User: The target is a YciI family protein from Nocardia: MAYFVLKFVPHRPDFPADLSAAESSVMNEHFAYWQKCLQDRIAVVYGPVGDPGGVWGLAVVEVGTLADAHALRDRDPVVVGDLGVTEVYPMLNALVR

The starting antibody Fv, numbered sequentially along each chain, is: VH: EVKLLESGPGLVQPSQTLSLTCTVSGFPLTKHAVSWVRQPPGKGLEWIAAIHSPEDKDYNSALKSRLSINRDTSKSQVFLKMNSLQTEDTAIYFCTRAGSNAPFAYWGPGTMVTVSS VL: DIQMTQSPPSLSASLGDKVTITCQASQDVFALLAWYQQKPGKAPRQLIRYISMLDLGTPSRFSGSGSGRDFSFSISNVASEDIASYYCLQFNLGPTFGAGTKLEIK

Predicted complex (target, then binder):
Amino acid sequence: MAYFVLKFVPHRPDFPADLSAAESSVMNEHFAYWQKCLQDRIAVVYGPVGDPGGVWGLAVVEVGTLADAHALRDRDPVVVGDLGVTEVYPMLNALVR
Amino acid sequence: EVKLLESGPGLVQPSQTLSLTCTVSGFPLTKHAVSWVRQPPGKGLEWIAAIHSPEDKDYNSALKSRLSINRDTSKSQVFLKMNSLQTEDTAIYFCTRAGSNAPFAYWGPGTMVTVSS
Amino acid sequence: DIQMTQSPPSLSASLGDKVTITCQASQDVFALLAWYQQKPGKAPRQLIRYISMLDLGTPSRFSGSGSGRDFSFSISNVASEDIASYYCLQFNLGPTFGAGTKLEIK
Repeated sequence: MAYFVLKFVPHRPDFPADLSAAESSVMNEHFAYWQKCLQDRIAVVYGPVGDPGGVWGLAVVEVGTLADAHALRDRDPVVVGDLGVTEVYPMLNALVR
Repeated sequence: EVKLLESGPGLVQPSQTLSLTCTVSGFPLTKHAVSWVRQPPGKGLEWIAAIHSPEDKDYNSALKSRLSINRDTSKSQVFLKMNSLQTEDTAIYFCTRAGSNAPFAYWGPGTMVTVSS
Repeated sequence: DIQMTQSPPSLSASLGDKVTITCQASQDVFALLAWYQQKPGKAPRQLIRYISMLDLGTPSRFSGSGSGRDFSFSISNVASEDIASYYCLQFNLGPTFGAGTKLEIK
């Protein structure tokens, strides 16, 4: 098992302040998706990051391979709905609770 | 600089249709969401409708059957139509634009609409 | 639709007081919660975004906190320029304002 960072970067700088109703629906599916990942102990931590340059999404996951992390990215509703791009990085070391 | 200016009829009678125009400058309508928000005298704020690019339209669910939002991007104008006016539709109507940190970042001065016989 | 229950509807405070306004959402808003100030005869202005982040130009005596469905907005050291109505706004699932809180200085 290894740890990976998933960084969701929205397509536009006003996101999520300018959400449409359709985008809000995708965001709620996205929140449910990551709540399930937390319950299943796949995700270690998940949440939006208040970067002054624009809000982005963080998930840290524990899975077997990089391919498993990519699969988690590819199933994320915000990726499926094309609300942005999720970058995936292996953690070189992880100290967890 | 970003500006929004509402225009409308002022006084209208019950059952008539309200037509409001928001004229914008300092930004292209093709890239920013514009909303209408109203405020009855002495009361709170109520979001009414939004139009997003390319042509996504969202309406307050309680008002949706009476509302239509449209725009003309070449004239930098957003239009709101509300059918079957009633006295409780009396309010100041604001045109607003989203920004990077706020759903309602820029506001026009508002236009008063009075629905009265 | 998300309902926003804001209280109290009005407050009377002395200069220098601390005041607190609350909002409760009918469902989780996932940090998409802002606080707006409206001075008499003016358009509203956002003071706080994402529950607790002060907007540029918002004095540090303003603060926000909360999570999930329960949110608080506070003004420490209330000043005469704080006479206004204050509104919470959720913007997760169609924007919804709270009913507002009118602050008066006695």

Model: All structures and binding outcomes here are computational estimates, and none has been measured.

User: If the VH p.His52Ile variant were made, would it lose grip on the target?

Model: Yes, its grip is predicted to loosen. In CDR-H2, His52 hydrogen-bonds to the backbone of target Asp18 and rests against target Ser20. Isoleucine still meets Ser20 and reaches target Arg12, but its side chain cannot hydrogen-bond, which probably costs more than the new contact returns.

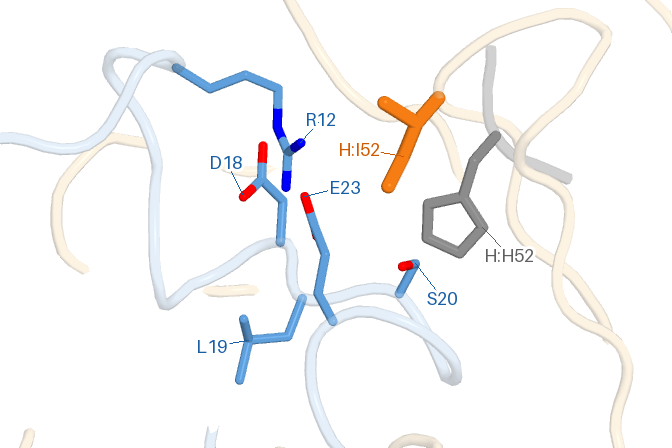
VH p.His52Ile is shown with the old side chain gray, the new one orange, and target residues including Arg12, Asp18 and Ser20 blue. Here and below, any dashes link polar atoms that lie close in one sampled model; the text follows the consensus of the predictions, so the two can differ.

User: Tag the VH p.Asp58Thr variant as better, worse or a tie.

Model: Worse than the start, by prediction. Asp58 in CDR-H2 touches target Ala21 and hydrogen-bonds to its backbone. Threonine keeps the touch but loses the bond, the likely reason for the decline.

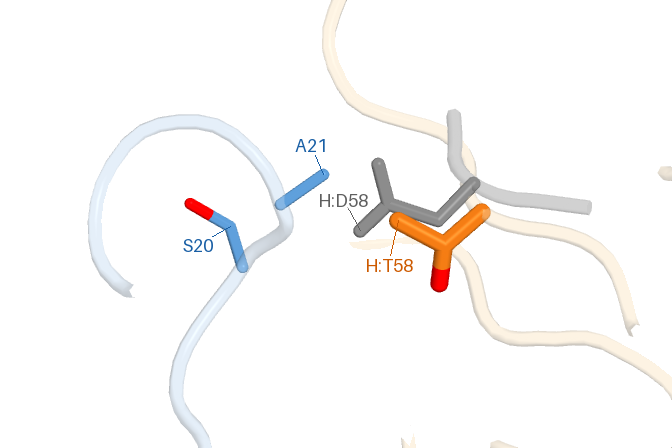
VH p.Asp58Thr is shown with target Ser20 and Ala21.

User: Does VH p.Asp58Glu impair binding?

Model: Yes, predicted binding is impaired. Glutamate retains the charge and the contact with target Ala21, yet also loses the backbone bond. This suggests that aspartate's shorter reach matters, and that charge alone is insufficient.

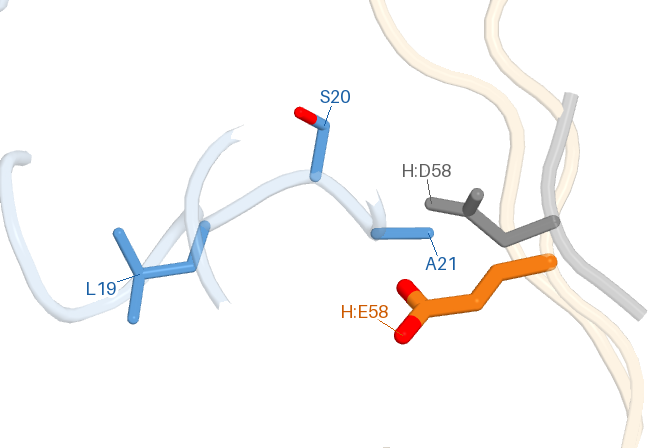
VH p.Asp58Glu is shown with target Leu19, Ser20 and Ala21.

User: Would VH p.Pro103Asp loosen the grip?

Model: Yes, the modelled grip loosens. Pro103 in CDR-H3 only grazes target Ala17, and aspartate finds no lasting partner. Meanwhile, VH Ala98 shifts its contact from target Asp18 to Ala17. Proline's rigid ring may help hold the loop in shape.

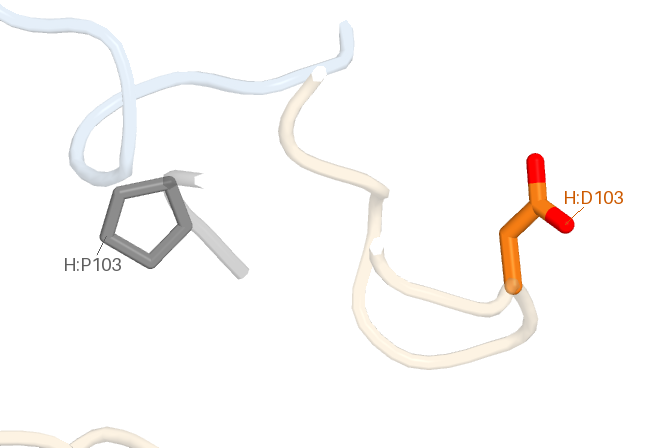
VH p.Pro103Asp is shown with the old binder laid onto the new pose and no target residue close enough to draw.

User: Better, worse or tie for VH p.Ser100Tyr?

Model: A predicted tie, so the start remains the best design so far. Ser100 in CDR-H3 lies against target Asp14 and hydrogen-bonds to it through its own backbone. Tyrosine instead bonds to the backbone of target Gly50 and Asp51 and lies along Asp51, Pro52, Gly54 and Val55. However, VL Leu32 loses target Pro16, and VL Tyr50 loses target Pro16 and Val55. The gains and losses appear to cancel.

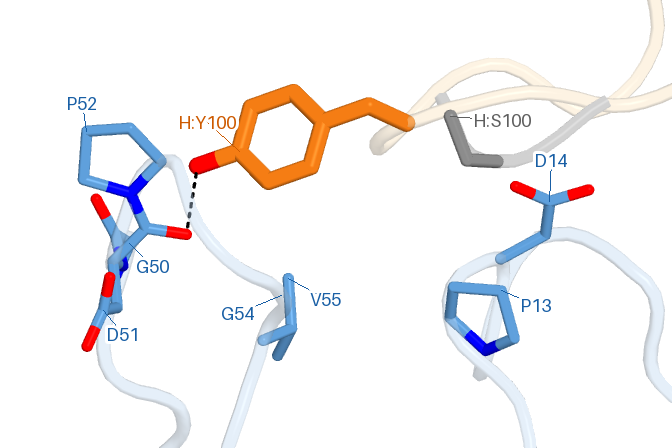
VH p.Ser100Tyr is shown with target residues including Asp14, Gly50, Asp51, Pro52 and Val55.

User: Does VL p.Phe30Ser impair binding?

Model: Yes, binding is expected to suffer. Phe30 in CDR-L1 sits against target Phe31, whereas the small, polar serine makes no stable contact. The backbone hydrogen bond from VL Asn92 to target Ser24 also disappears. The aromatic pairing probably helps seat this side of the antibody.

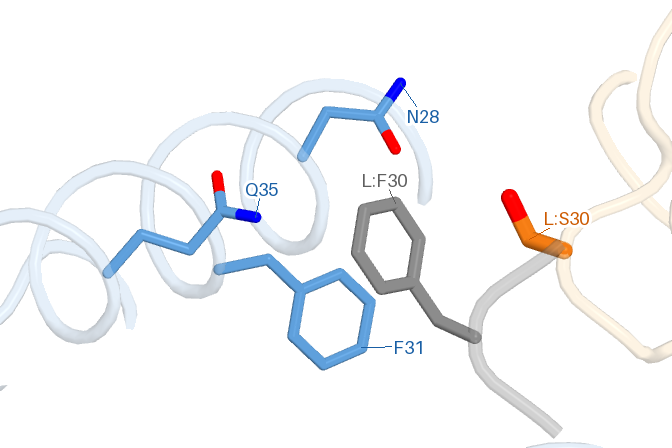
VL p.Phe30Ser is shown with target Asn28, Phe31 and Gln35.

User: If VH p.Ser100Ile were made, would the antibody lose grip?

Model: No, its predicted grip tightens, and the substitution is carried forward. Isoleucine preserves the backbone bond to target Asp14 and adds contact with target Pro13 and Gly53. Neighbouring VH Asn101 gains a hydrogen bond to the backbone of target Pro52. Unlike tyrosine, isoleucine seems to add nonpolar surface without displacing the VL contacts.

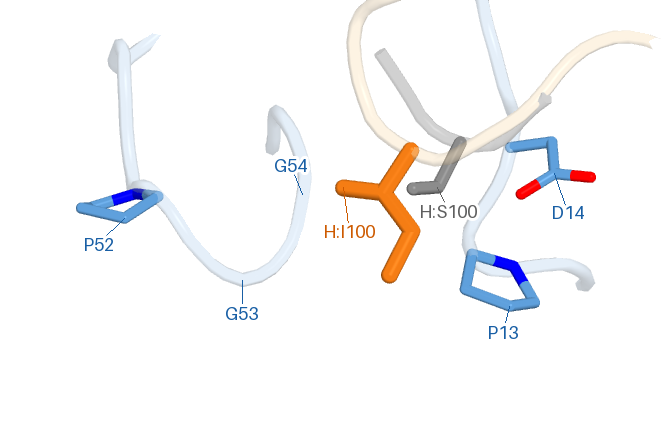
VH p.Ser100Ile is shown with target Pro13, Asp14, Pro52, Gly53 and Gly54.

User: Against that design, tag VL p.Pro95Tyr as better, worse or a tie.

Model: Better in the predictions, so it joins VH Ile100 in the best design so far. Pro95 in CDR-L3 has no consistent contact, while tyrosine reaches the backbone of target Leu19 with a hydrogen bond. VH Asp56 also comes against target Ser20. These gains apparently outweigh the lost hydrogen bond between VL Asn92 and target Asn28.

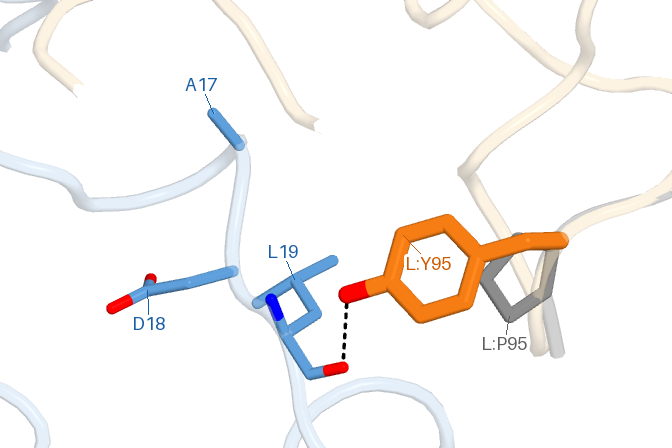
VL p.Pro95Tyr is shown with target Ala17, Asp18 and Leu19.

User: Does adding VH p.Gly99Ser impair binding?

Model: Yes, computed binding weakens, so glycine stays. Either residue at this CDR-H3 position merely brushes target Asp14 and Ala17, and the contacts do not explain the result. The loop may need a backbone shape that glycine adopts more easily.

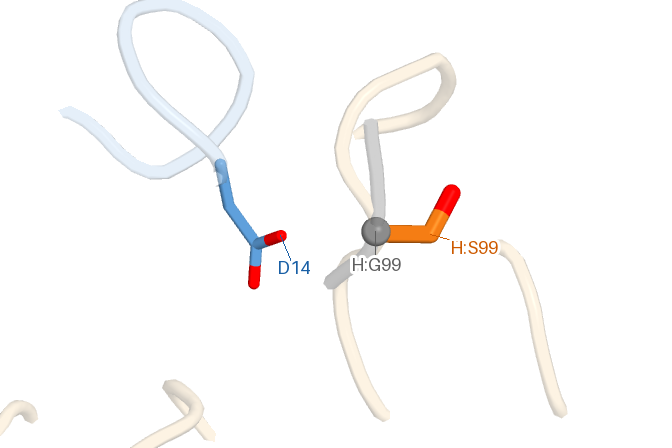
VH p.Gly99Ser is shown with target Asp14.

User: Would the VL p.Leu32Lys variant lose grip?

Model: Yes, its grip is predicted to loosen greatly, and leucine is retained. Leu32 in CDR-L1 leans on target Pro16. Lysine keeps that contact and adds target Leu19, while VL Tyr95 gains a bond to the backbone of target Ala17. Those additions would not suggest a decline. A plausible cause is the cost of drawing a charged group out of water and placing it among nonpolar side chains.

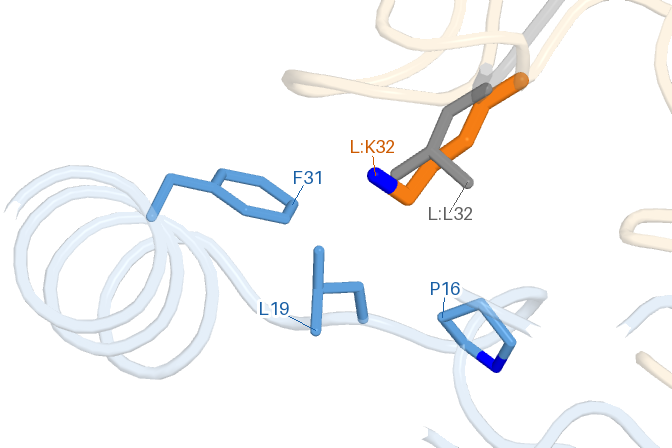
VL p.Leu32Lys is shown with target Pro16, Leu19 and Phe31.

User: Which tag fits VL p.Asn92Tyr: better, worse or tie?

Model: Better, as modelled, and this trial gives the best design so far. Asn92 in CDR-L3 now offers only its backbone bond to target Ser24. Tyrosine keeps that, settles against target Leu19, Met27, Asn28 and Phe31, and hydrogen-bonds to the Ser24 and Asn28 backbones and the Asn28 side chain. Elsewhere, VL Leu93 gains target Ala21, while VH Asp58 loses target Ser20 and VL Tyr50 loses target Pro16. The ring probably helps by covering a largely nonpolar patch that asparagine leaves open.

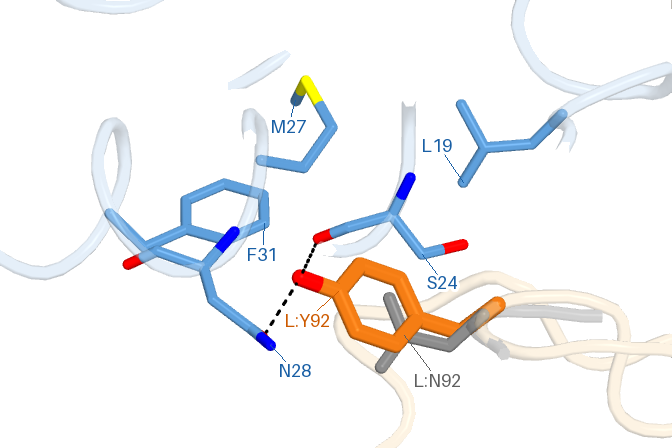
VL p.Asn92Tyr is shown with target Leu19, Ser24, Met27, Asn28 and Phe31.

User: Does VL p.Leu93His impair that design's binding?

Model: No, predicted binding is about the same, and leucine stays. Leu93 in CDR-L3 touches target Ala21. Histidine touches target Ser24 as well, and VL Tyr50 regains target Pro16, without a clear benefit. The position seems to tolerate either side chain.

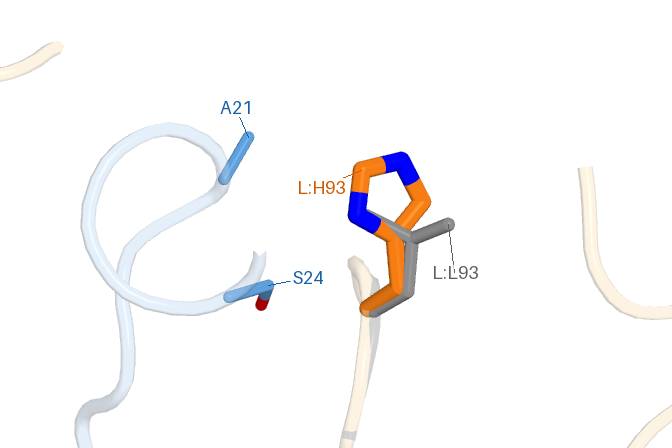
VL p.Leu93His is shown with target Ala21 and Ser24.

User: If VL p.Phe91His were made, would the grip loosen?

Model: No, the expected grip is much the same, so phenylalanine remains. Both rings at this CDR-L3 position meet target Ala17, and histidine adds a hydrogen bond to its backbone. However, VH Asp56 loses its hydrogen bond and contact with target Ser20, which may offset the gain.

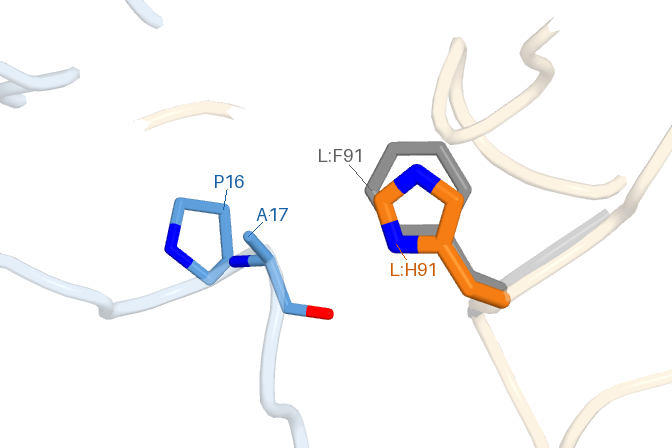
VL p.Phe91His is shown with target Pro16 and Ala17.

User: Tag VL p.Tyr92Phe as better, worse or a tie.

Model: A computed tie, and tyrosine is kept. Phenylalanine retains the backbone bond to target Ser24 and contact with target Met27, Asn28 and Phe31. It gives up target Leu19 and the hydroxyl's hydrogen bonds, while VH Asn101 gains a bond to the backbone of target Asp51. This suggests that the ring supplies most of the advantage over asparagine.

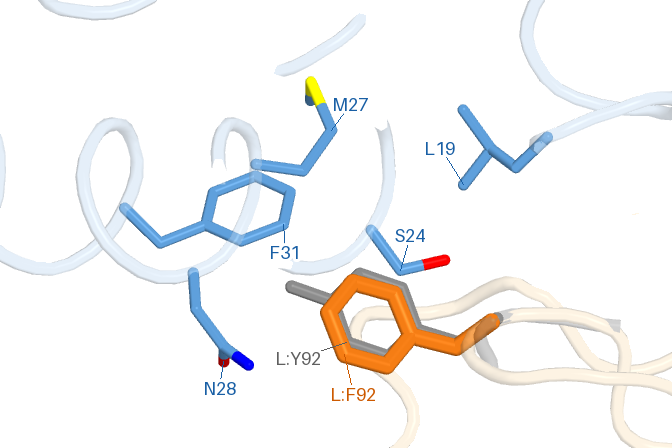
VL p.Tyr92Phe is shown with target Leu19, Ser24, Met27, Asn28 and Phe31.

User: Does VH p.Ala98Gln impair binding?

Model: Yes, predicted binding is severely impaired, so alanine stays. Ala98 in CDR-H3 sits against target Asp18. Glutamine touches and hydrogen-bonds to target Asp14 and Asp18, and VL Tyr50 regains target Pro16. Yet VH Asp56 loses its bond and contact with target Ser20, and VH Pro103 loses target Ala17. The longer side chain may crowd a tight site and disturb the surrounding fit.

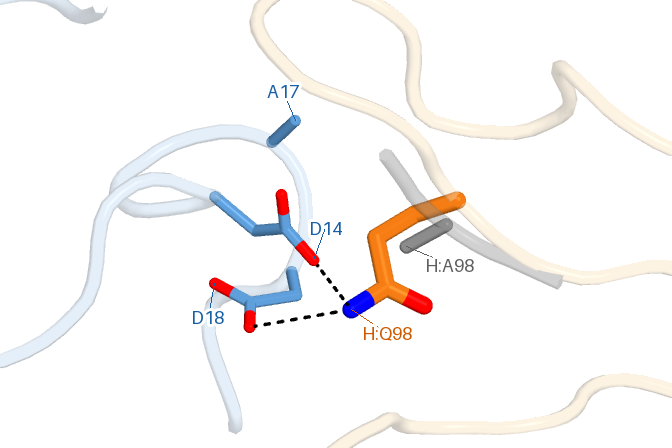
VH p.Ala98Gln is shown with target Asp14, Ala17 and Asp18.

User: Which design comes out best overall?

Model: It is VH p.Ser100Ile + VL p.Pro95Tyr + VL p.Asn92Tyr, predicted to bind far better than the start, with a confidently modelled interface.

Its sequence is: VH: EVKLLESGPGLVQPSQTLSLTCTVSGFPLTKHAVSWVRQPPGKGLEWIAAIHSPEDKDYNSALKSRLSINRDTSKSQVFLKMNSLQTEDTAIYFCTRAGINAPFAYWGPGTMVTVSS VL: DIQMTQSPPSLSASLGDKVTITCQASQDVFALLAWYQQKPGKAPRQLIRYISMLDLGTPSRFSGSGSGRDFSFSISNVASEDIASYYCLQFYLGYTFGAGTKLEIK

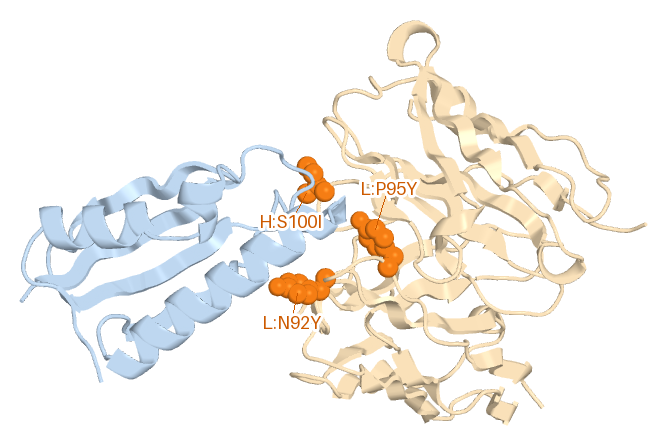
The whole final complex is shown with the target pale blue, the binder pale orange, and side chains that differ from the start as orange spheres.

User: What does this target want from a binder?

Model: The predictions favor nonpolar cover: aromatic rings at VL 30 and VL 92 around target Phe31, leucine at VL 32 against target Pro16, and isoleucine at VH 100 beside target Pro13. They also favor side chains that can hydrogen-bond to the target's backbone, with VH His52 reaching Asp18, VL Tyr95 reaching Leu19, and VH Asp58 reaching Ala21.

In CDR-H3, they favor keeping the compact Ala98, Gly99 and Pro103. Histidine is tolerated at VL 91 or VL 93 but brings no clear gain. Above all, the predictions argue against lysine at VL 32 and glutamine at VH 98, where misplaced charge or bulk seems to cost far more than the added contacts return.